The target is a DUF4286 domain-containing protein from Rikenellaceae.

Target sequence: MYIYNTSFMVEAPVHDRWLALVRDKYIPFLKKEGFDRITLSRILSPETAGQLTYSLQVRVAEIPDYQRLDGELFAEYETIASGLFDGQVLHFATLMKVIEE

Starting nanobody, numbered sequentially along the chain: EVQLVESGGGVVQPGGSLRLSCAASGFTVSDRVMYWYRQAAGIERELIAAISKLGLIFYVDSVKGRFTISRDNSENTMYLQMNSLRAEDTGLYYCATPTGSSRYLRPKYWGQGTLVTVSS

Predicted structure:
Amino acid sequence: MYIYNTSFMVEAPVHDRWLALVRDKYIPFLKKEGFDRITLSRILSPETAGQLTYSLQVRVAEIPDYQRLDGELFAEYETIASGLFDGQVLHFATLMKVIEE
Amino acid sequence: EVQLVESGGGVVQPGGSLRLSCAASGFTVSDRVMYWYRQAAGIERELIAAISKLGLIFYVDSVKGRFTISRDNSENTMYLQMNSLRAEDTGLYYCATPTGSSRYLRPKYWGQGTLVTVSS
Repeated sequence: MYIYNTSFMVEAPVHDRWLALVRDKYIPFLKKEGFDRITLSRILSPETAGQLTYSLQVRVAEIPDYQRLDGELFAEYETIASGLFDGQVLHFATLMKVIEE
Repeated sequence: EVQLVESGGGVVQPGGSLRLSCAASGFTVSDRVMYWYRQAAGIERELIAAISKLGLIFYVDSVKGRFTISRDNSENTMYLQMNSLRAEDTGLYYCATPTGSSRYLRPKYWGQGTLVTVSS
């Protein structure tokens, strides 16, 4: 069992539009593609001034599911986000193996 | 070789509807993200709608619920159905797409624009 985590660093001026893209479009798209174990969280630890940080976690059973998420499905988000935000949203991804829950 | 040609603009009254078309050549409309931008007089172009390769669709708040983006692969054309038009929708409407090979997907190719005027 794995968790595909993507962290987003979102500049305050684009925050509401970014959150709308993720909550109203990207997450429903991932669900339509068969990924229904999704958690979006605001990260509350120390923040850089003018930025808000989020974690989008998708729980997956198999490595090919992760590869599809990190590849063609994330590209769907990224192509739109690039046109909207022009570098005001940064991201990085981490694949985690669930050891205990 | 990539070309985009917009059509369907015109003069309409508030509350009216228009359907814009963006005919593409040199690529297949389902192979890339495609965008609609709007430019009002004296203002920079703003992205208003997008459709990704696999069909993820986004609208800015000012058009959400009134405009619908779609594409038809058999006609190699993207559409923007605009309903409940308002005076603030007046402007030049462009379609755009990036290069097919670029990972960084800034728009590269633009149409000439089609003018939409909403006036009473």

All structures and changes in binding described here are computed predictions, not measurements.

What does S52→L do in the nanobody's CDR2? The serine lies against the target's E76 and hydrogen-bonds to it. This variant ranks far worse than the starting design, which remains the reference. It has no reliable placement on the target, probably because leucine lacks the hydroxyl and needs more room.

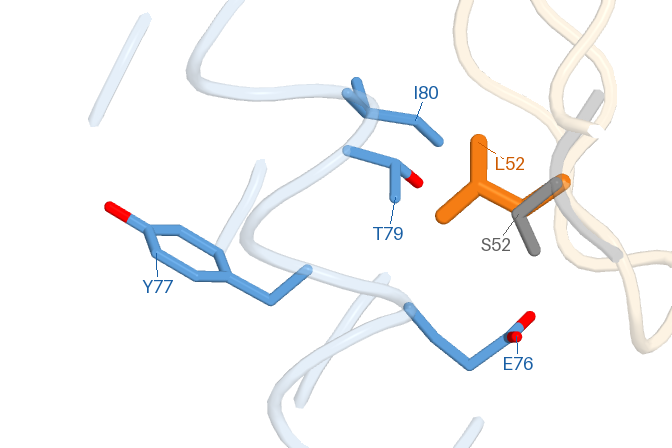
S52→L overlaid on the reference pose, with the old side chain gray, the new one orange, and target residues E76, Y77, T79 and I80 blue. Only one of the repeated predictions is pictured each time, with dashes for its possible hydrogen bonds; only those that persist from model to model count as bonds in the text.

How do I57→Q and R103→K fare together? I57 in CDR2 only grazes the target's K25, and R103 in CDR3 makes no lasting contact. The pair comes out behind in the prediction. Both new residues remain just as peripheral, but the binder's L56 loses contact with target Y26, so a small shift in CDR2 may be responsible.

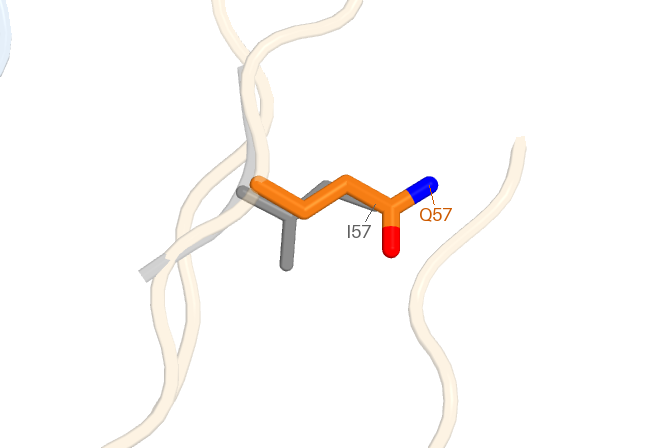
I57→Q, with no target residue near enough to be shown.

What about K53→D with R103→N? K53 in CDR2 brushes the target's E76, while R103 has no steady partner. The variant ranks far worse, and its bound position is uncertain. An aspartate near E76 could repel it, although the effects of the two substitutions cannot be separated.

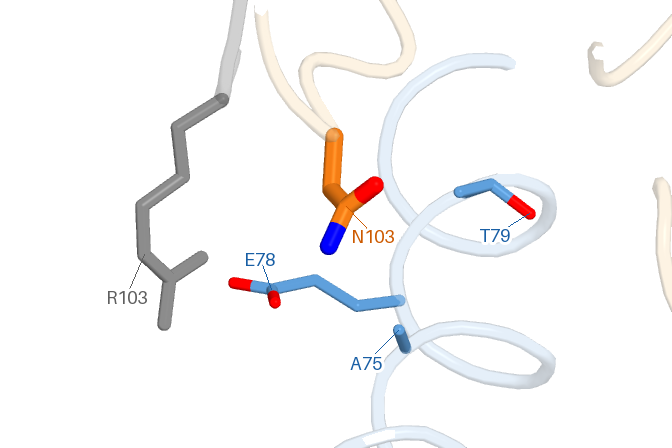
R103→N overlaid on the reference pose, near target A75, E78 and T79.

What happens with Y35→R and F58→L? Y35 in CDR1 hydrogen-bonds to the backbone of target T79, and F58 in CDR2 rests on target L21, I80 and L84. Together the substitutions are predicted to weaken binding greatly. No dependable complex emerges. Arginine may not reproduce the tyrosine's bond, and leucine may cover less of the hydrophobic patch.

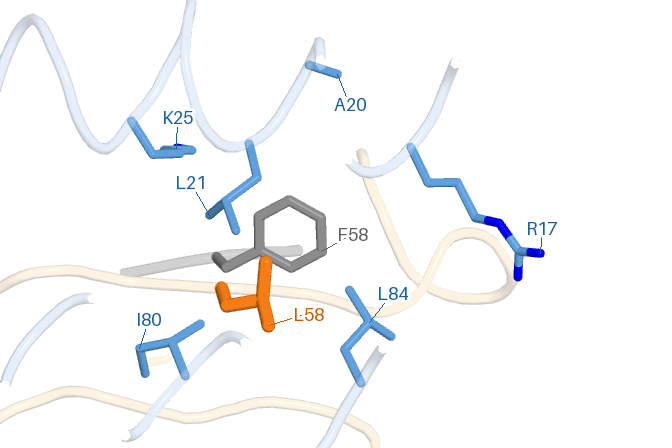
F58→L among target R17, L21, I80 and L84.

How does I57→L combined with R106→L compare? I57 skims the target's K25, and R106 in CDR3 forms a salt bridge with target D86. This variant comes out far behind in the prediction, with no clear binding geometry. Losing the charge pair is a plausible cause, though I57→L may contribute.

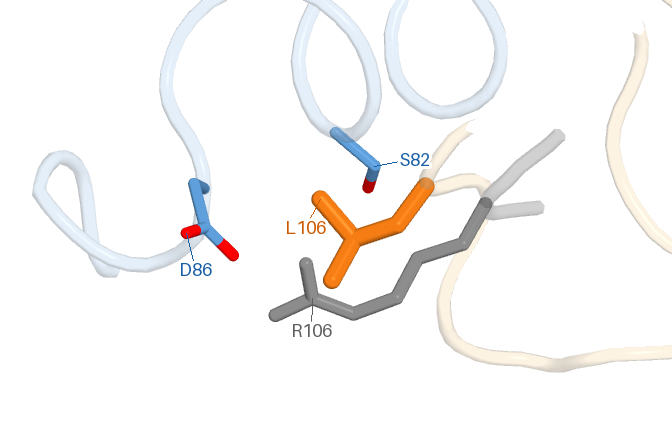
R106→L beside target S82 and D86.

What is the effect of L56→Y? This CDR2 leucine nestles among the target's K25, Y26, F29, E76 and I80. Tyrosine ranks far worse. Its contacts cannot be assigned with confidence, but a long, rigid ring with a polar tip probably fits poorly where leucine sits.

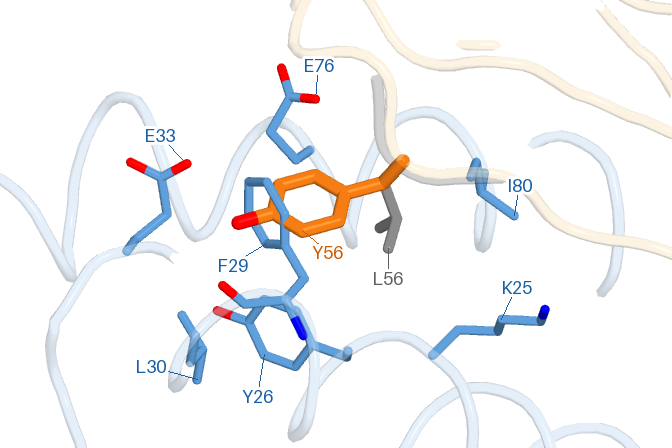
L56→Y overlaid on the reference pose, among target K25, Y26, F29, E76 and I80.

Where do V33→A and G55→I lead? V33 in CDR1 leans on the target's T79, and G55 in CDR2 lies just within reach of target E76. The prediction puts the pair far behind and leaves the docking unresolved. Alanine offers T79 less surface, and isoleucine may strain a turn that suits glycine.

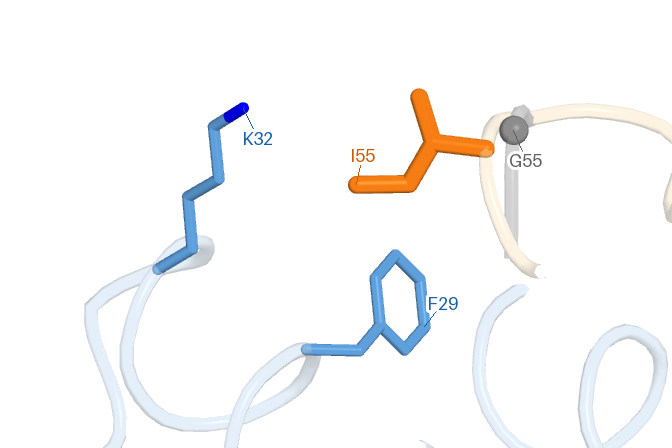
G55→I with target F29 and K32.

What does P98→L change in CDR3? The proline has no stable contact with the target. Leucine is predicted to strengthen binding greatly, and this variant becomes the reference. L98 now presses against target T79, while the binder's L105 leaves T79 and gains a backbone-mediated hydrogen bond with target S82. The longer nonpolar side chain probably fills space beside the threonine, and removing proline may also let the loop settle differently.

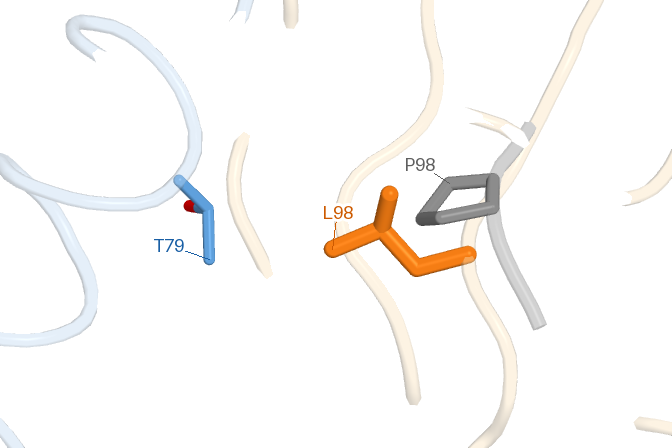
P98→L next to target T79.

How do F58→Y and L98→P perform? In the new reference, F58 touches the target's R17, L21, I80 and L84, and L98 covers its T79. The combination ranks far worse, so F58 and L98 stay. Y58 keeps the hydrophobic partners but loses R17, and P98 makes no steady contact. The binder's L47 also loses target G83, and its L105 loses the bond with S82. Undoing the leucine's gain is a likely cause, while the tyrosine's own effect is unknown.

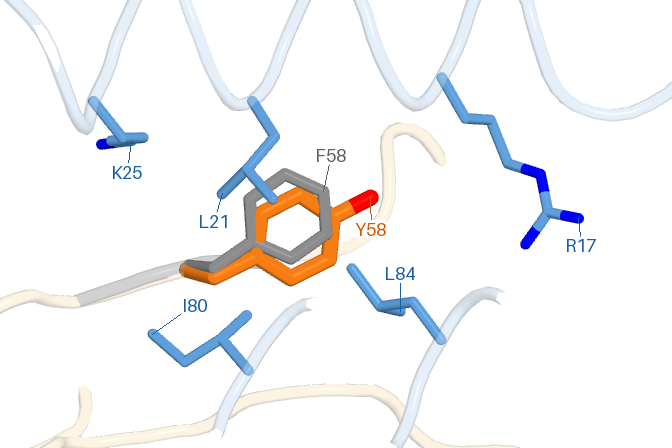
F58→Y with target R17, L21, K25, I80 and L84.

And F58→W together with Y104→D? F58 sits on the target's R17, L21, I80 and L84, whereas Y104 in CDR3 has no regular partner. This variant comes out ahead in the prediction and becomes the reference, carrying both substitutions along with L98. W58 contacts only I80 and L84, and D104 does not engage the target. The binder's L47 and L56 lose target G83 and Y26, respectively. These contacts do not explain the gain, and neither substitution can be credited alone.

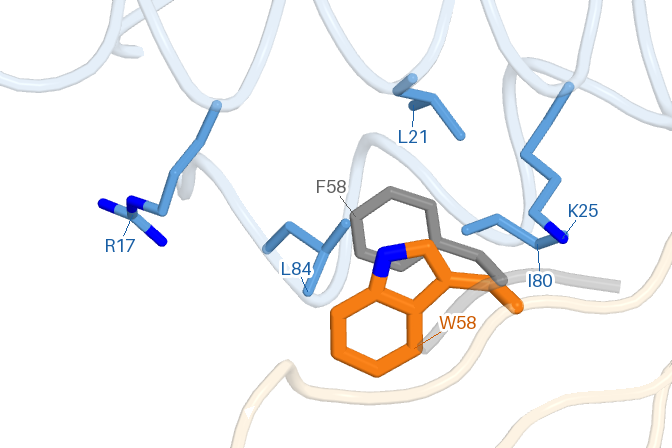
F58→W with target R17, L21, K25, I80 and L84.

What follows from S52→K plus L56→G? S52 hydrogen-bonds to the target's E76, and L56 lies among its K25, F29, E76 and I80. The pair is predicted to weaken binding sharply, and no trustworthy pose results. Glycine presumably leaves a hollow, while lysine may be too long for the serine's place.

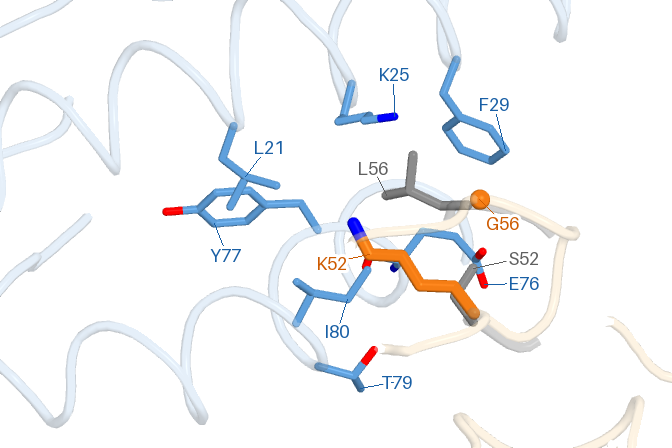
S52→K and L56→G overlaid on the reference pose, with target K25, F29, E76 and I80.

What does S52→K do by itself? It replaces the serine bonded to target E76 while leaving L56 intact. It ranks far worse than the reference, again without a settled pose, so lysine alone is enough for a large loss. An opposite charge might seem to suit E76, but size and hydrogen-bond geometry appear to matter more here.

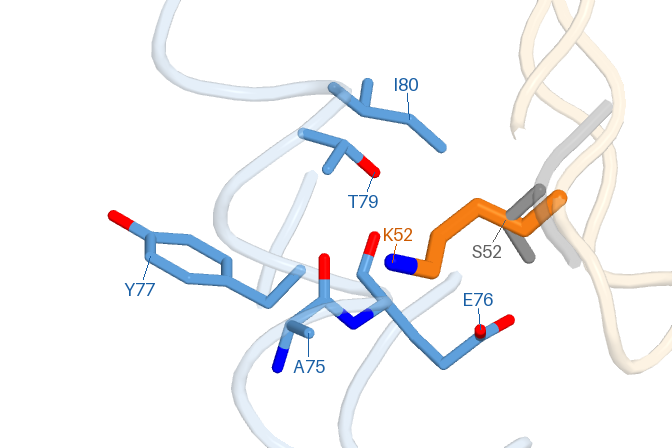
S52→K overlaid on the reference pose, near target A75, E76, T79 and I80.

How does S52→H fare? The contact at stake is again the serine's bond to target E76. Histidine comes out far behind in the prediction, and the nanobody cannot be placed reliably. Although histidine can donate a hydrogen bond, its ring is probably too bulky, in line with leucine and lysine.

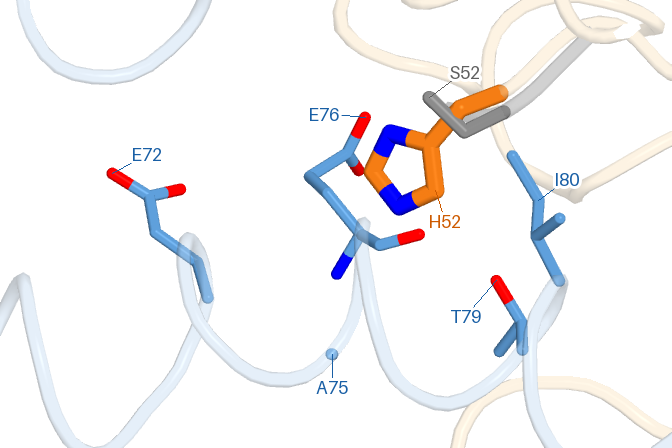
S52→H overlaid on the reference pose, near target E72, E76, T79 and I80.

What about A50→R with S52→T? A50 in CDR2 now makes only glancing contact with the target's I80, and S52 holds its E76. The variant ranks far worse, leaving its interface undefined. Threonine keeps a hydroxyl, but its extra methyl could crowd the site, or arginine could be too large and polar beside I80. Whether threonine alone is tolerated remains open.

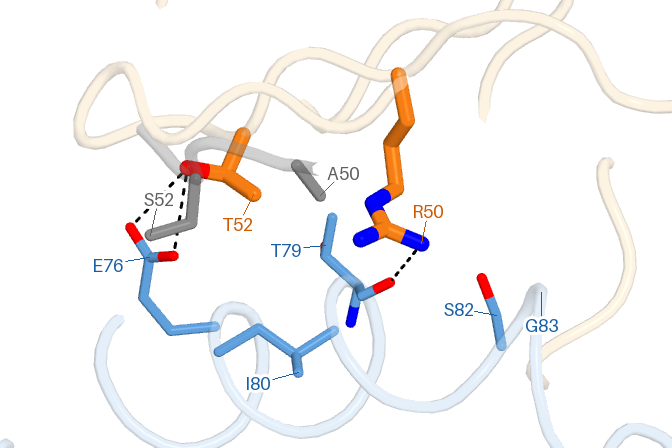
S52→T and A50→R with target E76, T79, I80, S82 and G83.

How do V33→Y and L105→R compare with the reference? V33 meets the target's T79, and L105 in CDR3 now lies along its E78 and S82. These substitutions are predicted to weaken binding by a wide margin. Arginine could in principle pair with E78, but there is no credible pose to support that. Tyrosine may crowd T79, or the leucine's packing may be missed.

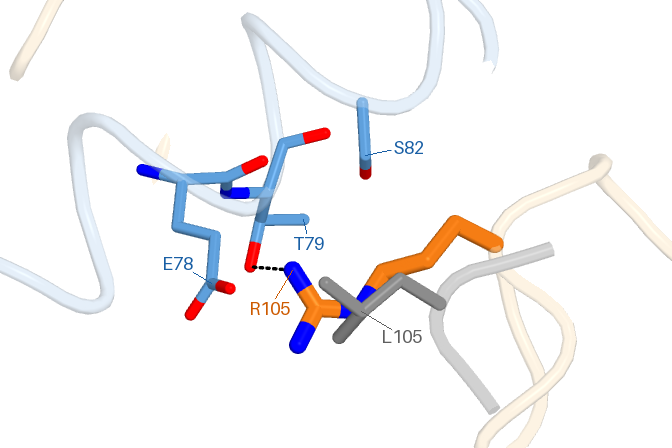
L105→R beside target E78, T79 and S82.

What does L98→P do on its own? L98 rests against the target's T79, and W58 and D104 are retained. The variant comes out far behind in the prediction, so the reference keeps L98. Proline has no persistent contact, and the binder's L105 moves from target S82 back to T79. This mirrors P98→L and suggests that leucine both covers T79 and helps position the rest of CDR3.

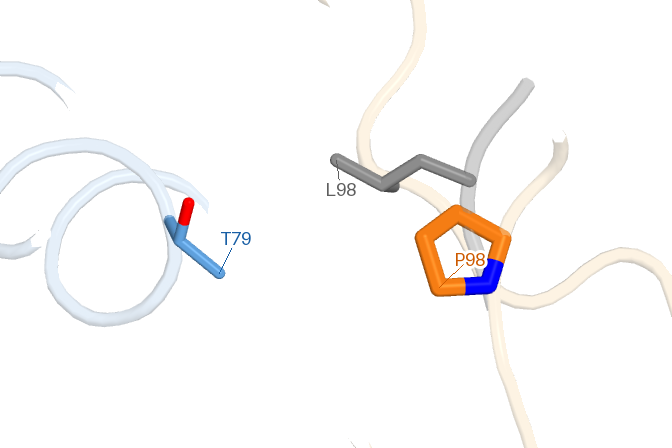
L98→P next to target T79.

Which design ranks best overall? It is the one carrying P98→L, F58→W and Y104→D, which ranks far better than the starting nanobody and has a confidently predicted interface.

Final sequence: EVQLVESGGGVVQPGGSLRLSCAASGFTVSDRVMYWYRQAAGIERELIAAISKLGLIWYVDSVKGRFTISRDNSENTMYLQMNSLRAEDTGLYYCATLTGSSRDLRPKYWGQGTLVTVSS

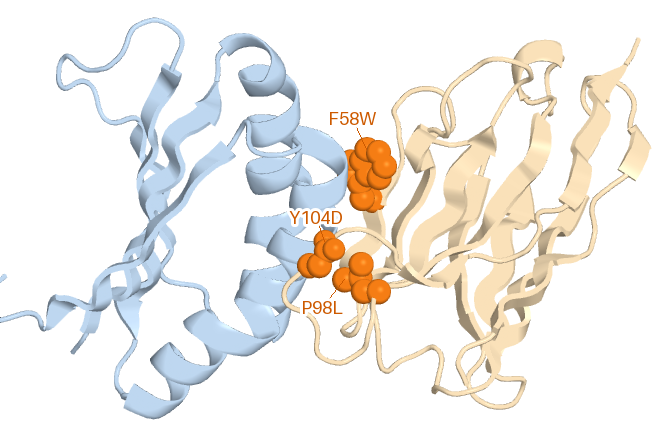
The whole final complex, with the target pale blue, the binder pale orange, and the side chains that differ from the start as orange spheres.

What, then, does this target want from a binder? The predictions favor nonpolar side chains fitted against its helices, around a few well-placed hydrogen bonds. The clearest gain comes from leucine at binder position 98, which joins V33 on target T79 while Y35 bonds to that residue's backbone. In CDR2, they favor a small serine at 52, which bonds to target E76 as the L54 backbone does, and a leucine at 56 among target K25, F29, E76 and I80. An aromatic residue at 58 covers target I80 and L84, though tryptophan's advantage is seen only together with D104. Framework L47 on target L84, L54 on target F29 and E72, and L105 on target E78 and S82 complete the interface.

The predictions disfavor leucine, lysine or histidine at 52, tyrosine at 56 and proline at 98, each of which ranks far worse on its own. The substitutions at binder positions 33, 35, 50, 53, 55, 57, 103, 105 and 106 fall behind only as parts of pairs, so they call for caution without showing which member is responsible.